# Designing a nanobody against a phage DNA packaging protein

Target, a phage DNA packaging protein: MPDYAFYRESYLGEDIPEAQFPRFLRRAEAELARMRDVYAVAPRPGLDPDNAEAMALCAIADAVYEFAQEDEARGLSGMTVGSVSESYTAPPELCATTLALRAAHYRHEAGYYLQIGRWLPHA

Starting nanobody, numbered sequentially along the chain: QVQLQESGGGLVQAGGSLRLSCAGSGRTSGIDIVAWFRQAPGKEREFVSSIRTSNNFTVYRDSVKGRFTIARDNAANAVYLQMNSLKPEDTAVYYCAARDSRRDESYWGQGTQVTVSS

This is the structural model for those sequences.
Amino acid sequence: MPDYAFYRESYLGEDIPEAQFPRFLRRAEAELARMRDVYAVAPRPGLDPDNAEAMALCAIADAVYEFAQEDEARGLSGMTVGSVSESYTAPPELCATTLALRAAHYRHEAGYYLQIGRWLPHA
Amino acid sequence: QVQLQESGGGLVQAGGSLRLSCAGSGRTSGIDIVAWFRQAPGKEREFVSSIRTSNNFTVYRDSVKGRFTIARDNAANAVYLQMNSLKPEDTAVYYCAARDSRRDESYWGQGTQVTVSS
Repeated sequence: MPDYAFYRESYLGEDIPEAQFPRFLRRAEAELARMRDVYAVAPRPGLDPDNAEAMALCAIADAVYEFAQEDEARGLSGMTVGSVSESYTAPPELCATTLALRAAHYRHEAGYYLQIGRWLPHA
Repeated sequence: QVQLQESGGGLVQAGGSLRLSCAGSGRTSGIDIVAWFRQAPGKEREFVSSIRTSNNFTVYRDSVKGRFTIARDNAANAVYLQMNSLKPEDTAVYYCAARDSRRDESYWGQGTQVTVSS
């Protein structure tokens, strides 16, 4: 697992504050775990396997952090009643589309370090 | 084409152990990753563990890490899942899957039932 020193010194991450890094790393771990349910995920050939996964987690954590910042900004600008339930007013297909695009983005970022292929269902 | 056959499932008490085997036959030389998945009734199939054939790099689902061990026996053309300290929540049908990334092909076994009683 990458720690904050790895994020800063090996991955060269600049966006996530130290106090928040464990939270966004846990979110990145969850996203990678979700990928494994659908995709065959392995370190790219020629990379150190332990470093490749740590780099991928940092890249996903950065992406999750950026979306969280965008969501907070959108929530502040879009609030009419100051509710945490702002998402209840959004059409379901817009929410589903946003989630699918974010998942694809996480796969793209992880793909710099990991080889990702789709598992097919039973033939 | 590759055929996979799981074995080693059964009924076991909580805290017990089982060893699953996934035997491969056919054109297995192109297989680059082998994985175990599981599916409990009414749930989606979930990843359990994988092993990369080129360097034996292993990955485990967090909930099984430290309890399950995946290993490959190239001479036997088989992959094993050693399951220790079993819990009722490990009850599922366990599937072996293999992937040939160069051909963009994946193969699945028929599954083996694991039942852990409390």

All structures and binding outcomes here are computed predictions rather than measurements.

## The three CDR loops

The first variant combines V59Q in CDR2 with A97M in CDR3, and predicted binding is weaker. Neither the starting nanobody nor this variant docks convincingly, so no contacts can explain the difference. The start remains the best design so far.

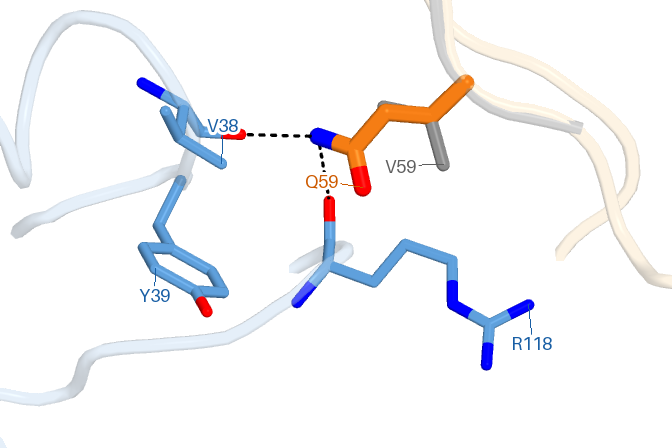
V59Q near target Val38, Tyr39 and Arg118, with the old binder overlaid on the new pose (old side chain gray, new one orange, target residues blue). Dashes in these pictures mark polar contacts in a single prediction; only those that persist from model to model count as bonds in the text.

With I33V in CDR1 and S106R in CDR3, predicted affinity decreases. One swap trims a hydrophobic side chain and the other adds a long, charged one, but the binder's placement is still too uncertain to assess either. Both are dropped.

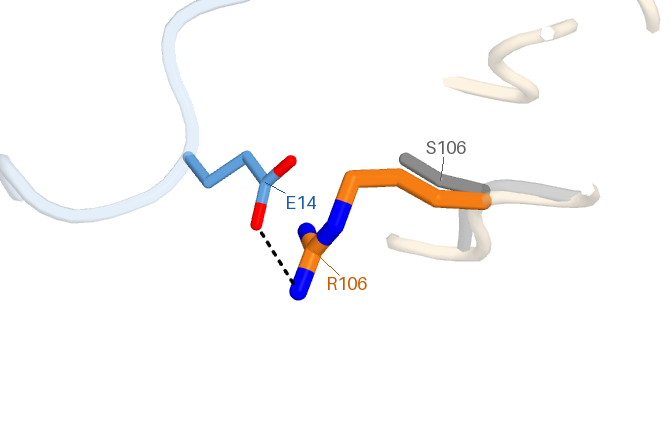
S106R near target Glu14, with the old binder overlaid on the new pose.

Pairing R99Y with S101H in CDR3 gives a large predicted gain. A defined interface now appears. Binder Tyr99 rests against target Ala40, Gly117 and Trp119, while binder His101 touches Ala40 and Gln115 and hydrogen-bonds to the Ala40 backbone. Alanine and glycine leave little bulk on the target's strands, which probably lets flat rings lie close to the main chain. The swaps share the credit, and both are carried forward.

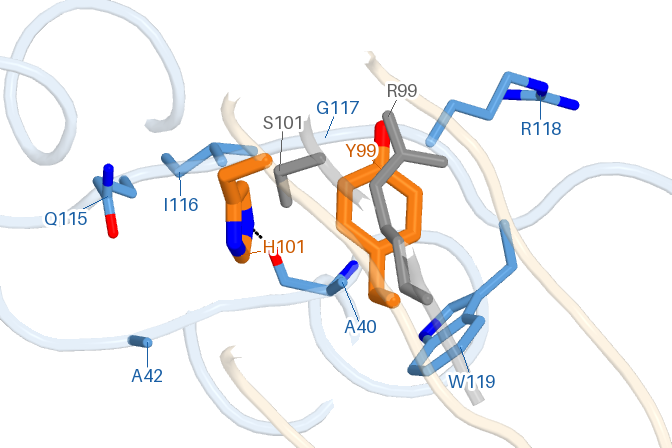
R99Y and S101H with target Ala40, Ala42 and Gln115 through Trp119.

N55L in CDR2 together with A98I in CDR3 is predicted to diminish binding. Leu55 sits against target Pro49, which Asn55 only grazes, but Ile98 makes as little contact with target Trp119 as the alanine does. Binder Ile33 also gains contact with target Ala40 and Ala42. The added packing does not explain the loss, and neither swap is kept.

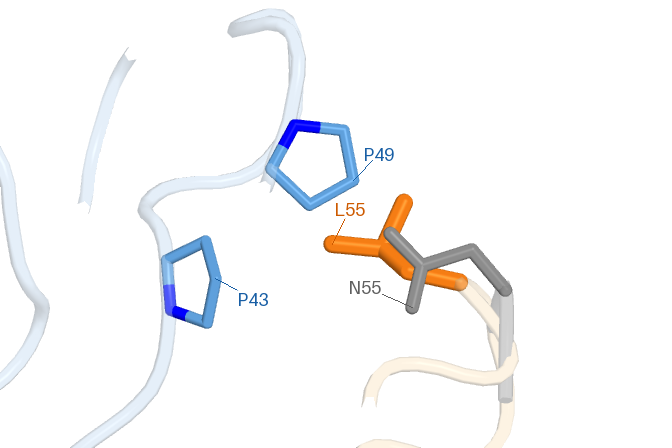
N55L beside target Pro43 and Pro49.

## The middle of CDR3

R102G and D104G come next, and predicted affinity increases. Neither position has a lasting contact with the target before or after, and the salt bridge from binder Arg61 to target Asp37 disappears. The benefit is presumably indirect: glycine allows backbone angles that may help the loop seat Tyr99 and His101. This variant becomes the best design so far.

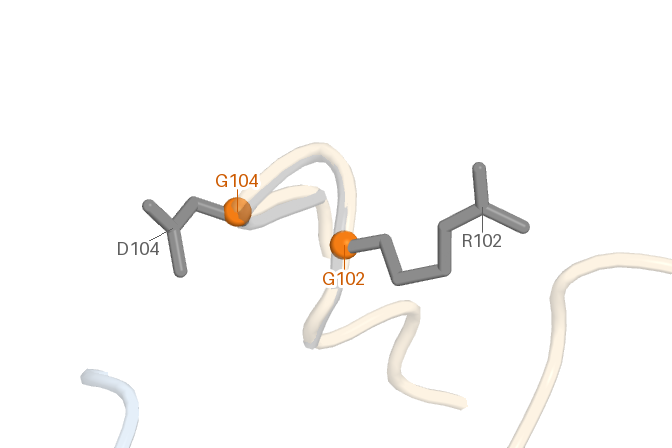
R102G and D104G, with no target residue near enough to draw.

The neighboring swap R103G is predicted to be tolerated, with essentially no change. Neither arginine nor glycine engages the target steadily here, although binder Phe57 loses its contact with target Asp50. More flexibility seems to offer nothing further, and Arg103 stays.

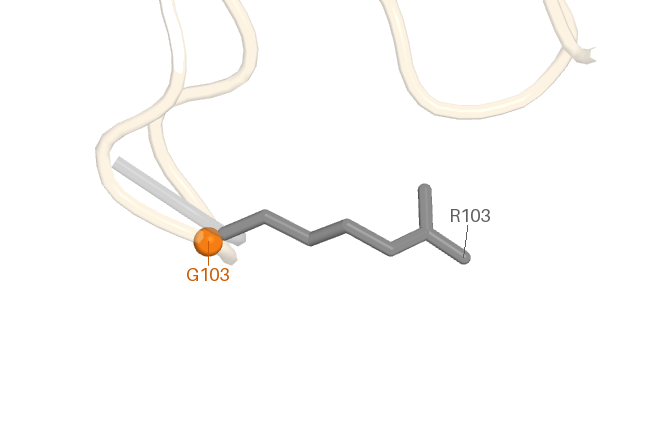
R103G, with no target residue near enough to draw.

## The surfaces around target Pro43 and Trp119

For A35S in CDR1 with F57L in CDR2, predicted binding is much weaker. In the best design so far, binder Ala35 meets target Trp119, and binder Phe57 spreads across target Pro43, Pro49, Asp50 and Glu53. The variant has no reliable docked position. Serine brings a polar group to a nonpolar contact, and leucine lacks the broad face that suits proline rings, so either could be responsible.

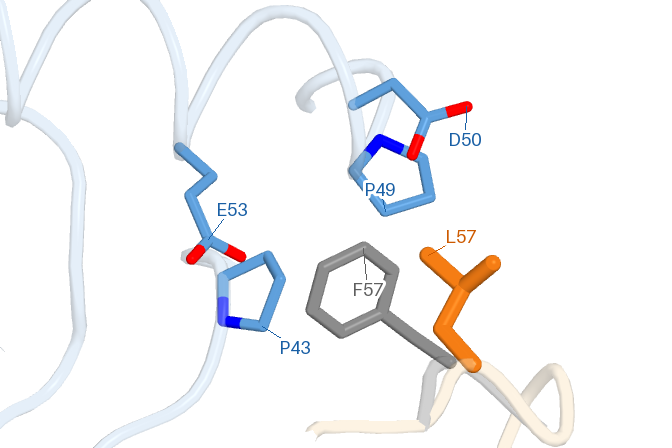
F57L overlaid on the earlier design's pose, with target Pro43, Pro49, Asp50 and Glu53.

Combining F57L with S106D in CDR3 brings a large predicted loss. The model no longer settles on a complex. Besides giving up the Phe57 ring, this variant replaces binder Ser106, which lies against target Trp119 and hydrogen-bonds to the Leu120 backbone. Aspartate would put a charge there and is normally unable to donate a hydrogen bond. F57L is suspect in both of these variants, but it is never tested alone.

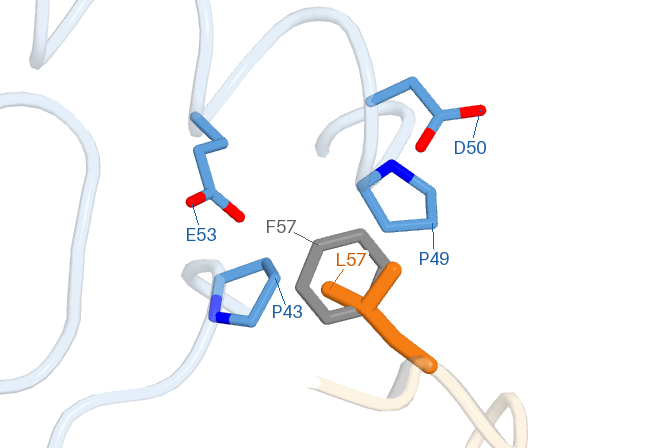
F57L overlaid on the earlier design's pose, among target Pro43, Pro49, Asp50 and Glu53.

R52W in CDR2 plus S106I is predicted to be highly damaging. Binder Arg52 ordinarily contacts target Ala42 and Pro43, with hydrogen bonds to the Pro43 backbone and to Gln115. After the swaps, the binder cannot be placed with confidence. A rigid tryptophan may crowd the strand, or isoleucine may fit poorly where the small Ser106 bonds to the target's backbone.

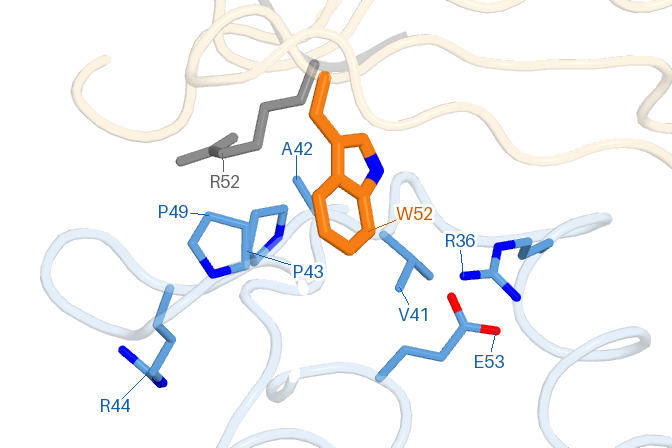
R52W with target Arg36, Val41 through Arg44, Pro49 and Glu53.

When A97S accompanies S106N, predicted affinity decreases sharply. Binder Ala97 and Ser106 both rest on target Trp119, and the variant lacks a dependable binding arrangement. Both replacements are modest, but one adds polarity and the other bulk, suggesting that the fit around this tryptophan is tight. All these pairs are discarded.

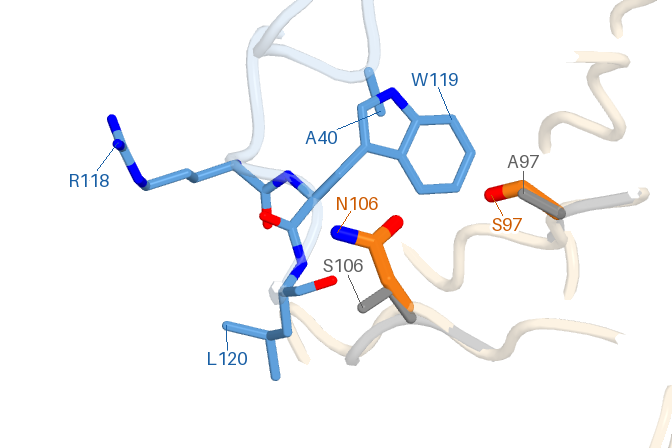
A97S and S106N overlaid on the earlier design's pose, with target Ala40, Arg118, Trp119 and Leu120.

## Contacts along the target's strands

The single swap H101S restores the starting residue, and predicted binding is far weaker. Ser101 hydrogen-bonds to target Gln115, but the histidine's packing and its bond to the Ala40 backbone are gone. Binder Ile33 picks up contact with target Ala40 and the Arg61 salt bridge to target Asp37 returns, without making up the difference. This isolates the value of His101, probably as a ring that both fills space and reaches the backbone.

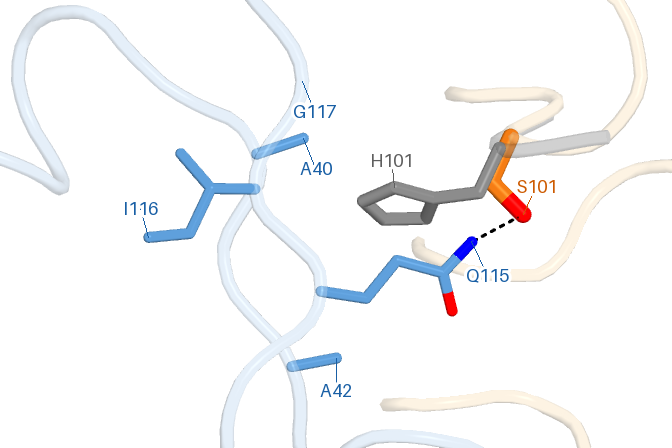
H101S with target Ala40, Ala42, Gln115, Ile116 and Gly117.

Y99P, also made alone, is predicted to diminish binding greatly. Binder Tyr99 by now covers target Ala40, Gly117, Arg118 and Trp119 and hydrogen-bonds to the Arg118 backbone. With proline, no convincing complex forms in the model. Proline cannot span that surface and also restricts the loop's backbone, so lost contact and altered shape may both contribute.

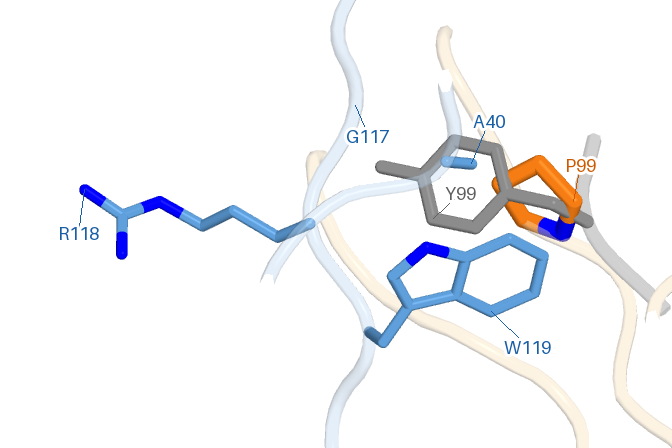
Y99P with target Ala40, Gly117, Arg118 and Trp119.

A variant carrying Y99N and H101T shows a large predicted loss. Its position on the target is uncertain. Both new side chains can form hydrogen bonds, but they are shorter than the rings they replace. Polarity alone apparently cannot reproduce the packing and backbone bonds at target Ala40 and Arg118, so Tyr99 and His101 stay.

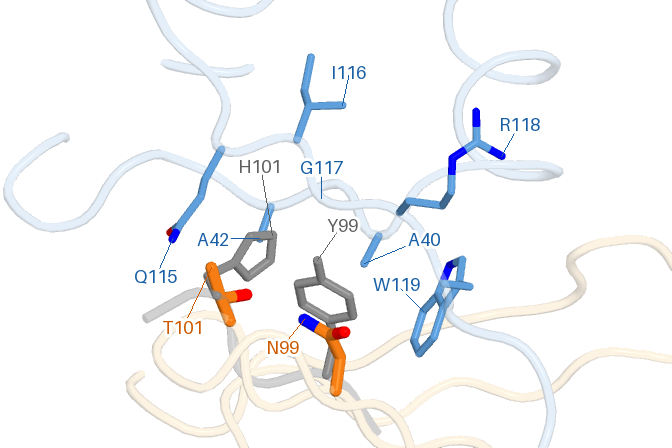
Y99N and H101T with target Ala40, Ala42 and Gln115 through Trp119.

In CDR2, R52V is predicted to be advantageous. Val52 keeps the contact with target Ala42 while giving up the arginine's contact with Pro43 and both of its hydrogen bonds. The salt bridge between binder Arg61 and target Asp37 reappears. A compact, nonpolar residue may suit Ala42 better than a long, charged one that must shed water, a reading also consistent with the tryptophan variant. Val52 joins the best design so far.

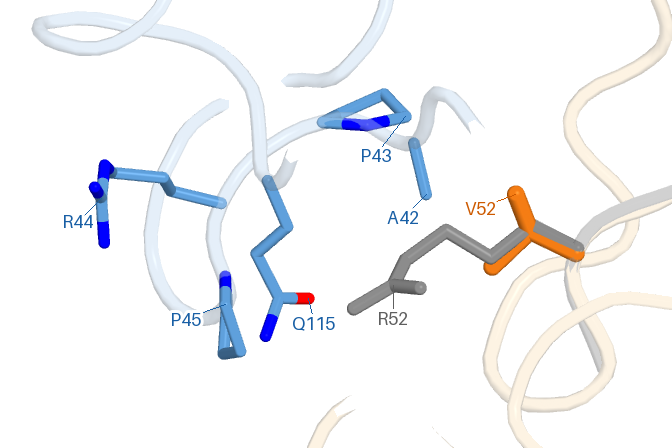
R52V with target Ala42 through Pro45 and Gln115.

With A97K and Y99F in CDR3, predicted affinity decreases steeply. The binder again has no trustworthy placement. Lysine puts a long, charged chain where Ala97 meets target Trp119. Phenylalanine keeps the ring of Tyr99 but loses the hydroxyl that presumably bonds to the target's Arg118 backbone. The two effects cannot be separated, and neither swap is retained.

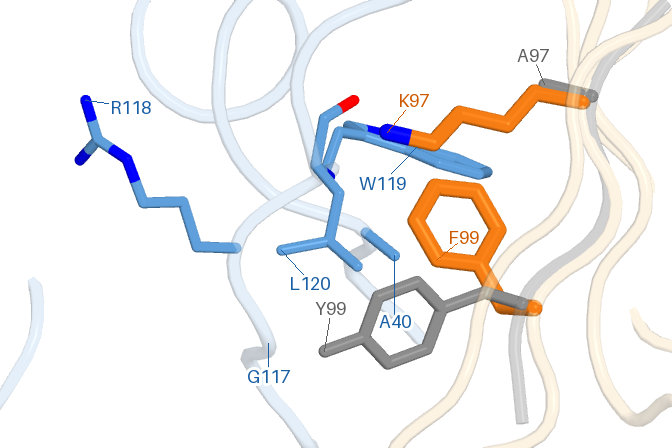
A97K and Y99F overlaid on the earlier design's pose, with target Ala40 and Gly117 through Leu120.

## What the target asks of a binder

The best design overall carries R52V, R99Y, S101H, R102G and D104G. Its modelled interface is confident, and its predicted binding is far stronger than that of the start.

Final nanobody: QVQLQESGGGLVQAGGSLRLSCAGSGRTSGIDIVAWFRQAPGKEREFVSSIVTSNNFTVYRDSVKGRFTIARDNAANAVYLQMNSLKPEDTAVYYCAAYDHGRGESYWGQGTQVTVSS

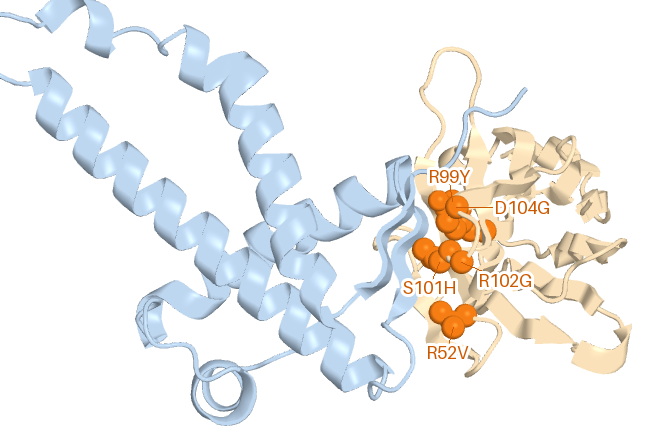
The final complex, with the target pale blue, the binder pale orange and side chains that differ from the start as orange spheres.

The predictions favor rings that can also hydrogen-bond to the target's backbone: Tyr99 at Arg118 and His101 at Ala40. These positions have the clearest support, since a single swap at either causes a large predicted loss. In CDR2, the models prefer a compact Val52 against target Ala42. Glycines at binder positions 102 and 104 help as a pair without steadily touching the target.

Target Trp119 is a hub, surrounded by the binder's small Ala35, Ala97 and Ser106 and its aromatic Phe37, Tyr99 and Trp108. Binder Phe57 covers target Pro43 and Pro49. Keeping the small residues small and Phe57 aromatic looks prudent, though that evidence comes from paired swaps. The framework extends the interface, with Phe47 and Arg61 at target Asp37, and Tyr95, Trp108 and Gly109 at target His122.

The predictions argue against shrinking the rings at binder positions 99 and 101 and, less firmly, against adding bulk, charge or polarity beside target Trp119. They also discourage judging a swap by its contacts alone, since added packing can accompany a predicted loss and surrendered hydrogen bonds a predicted gain.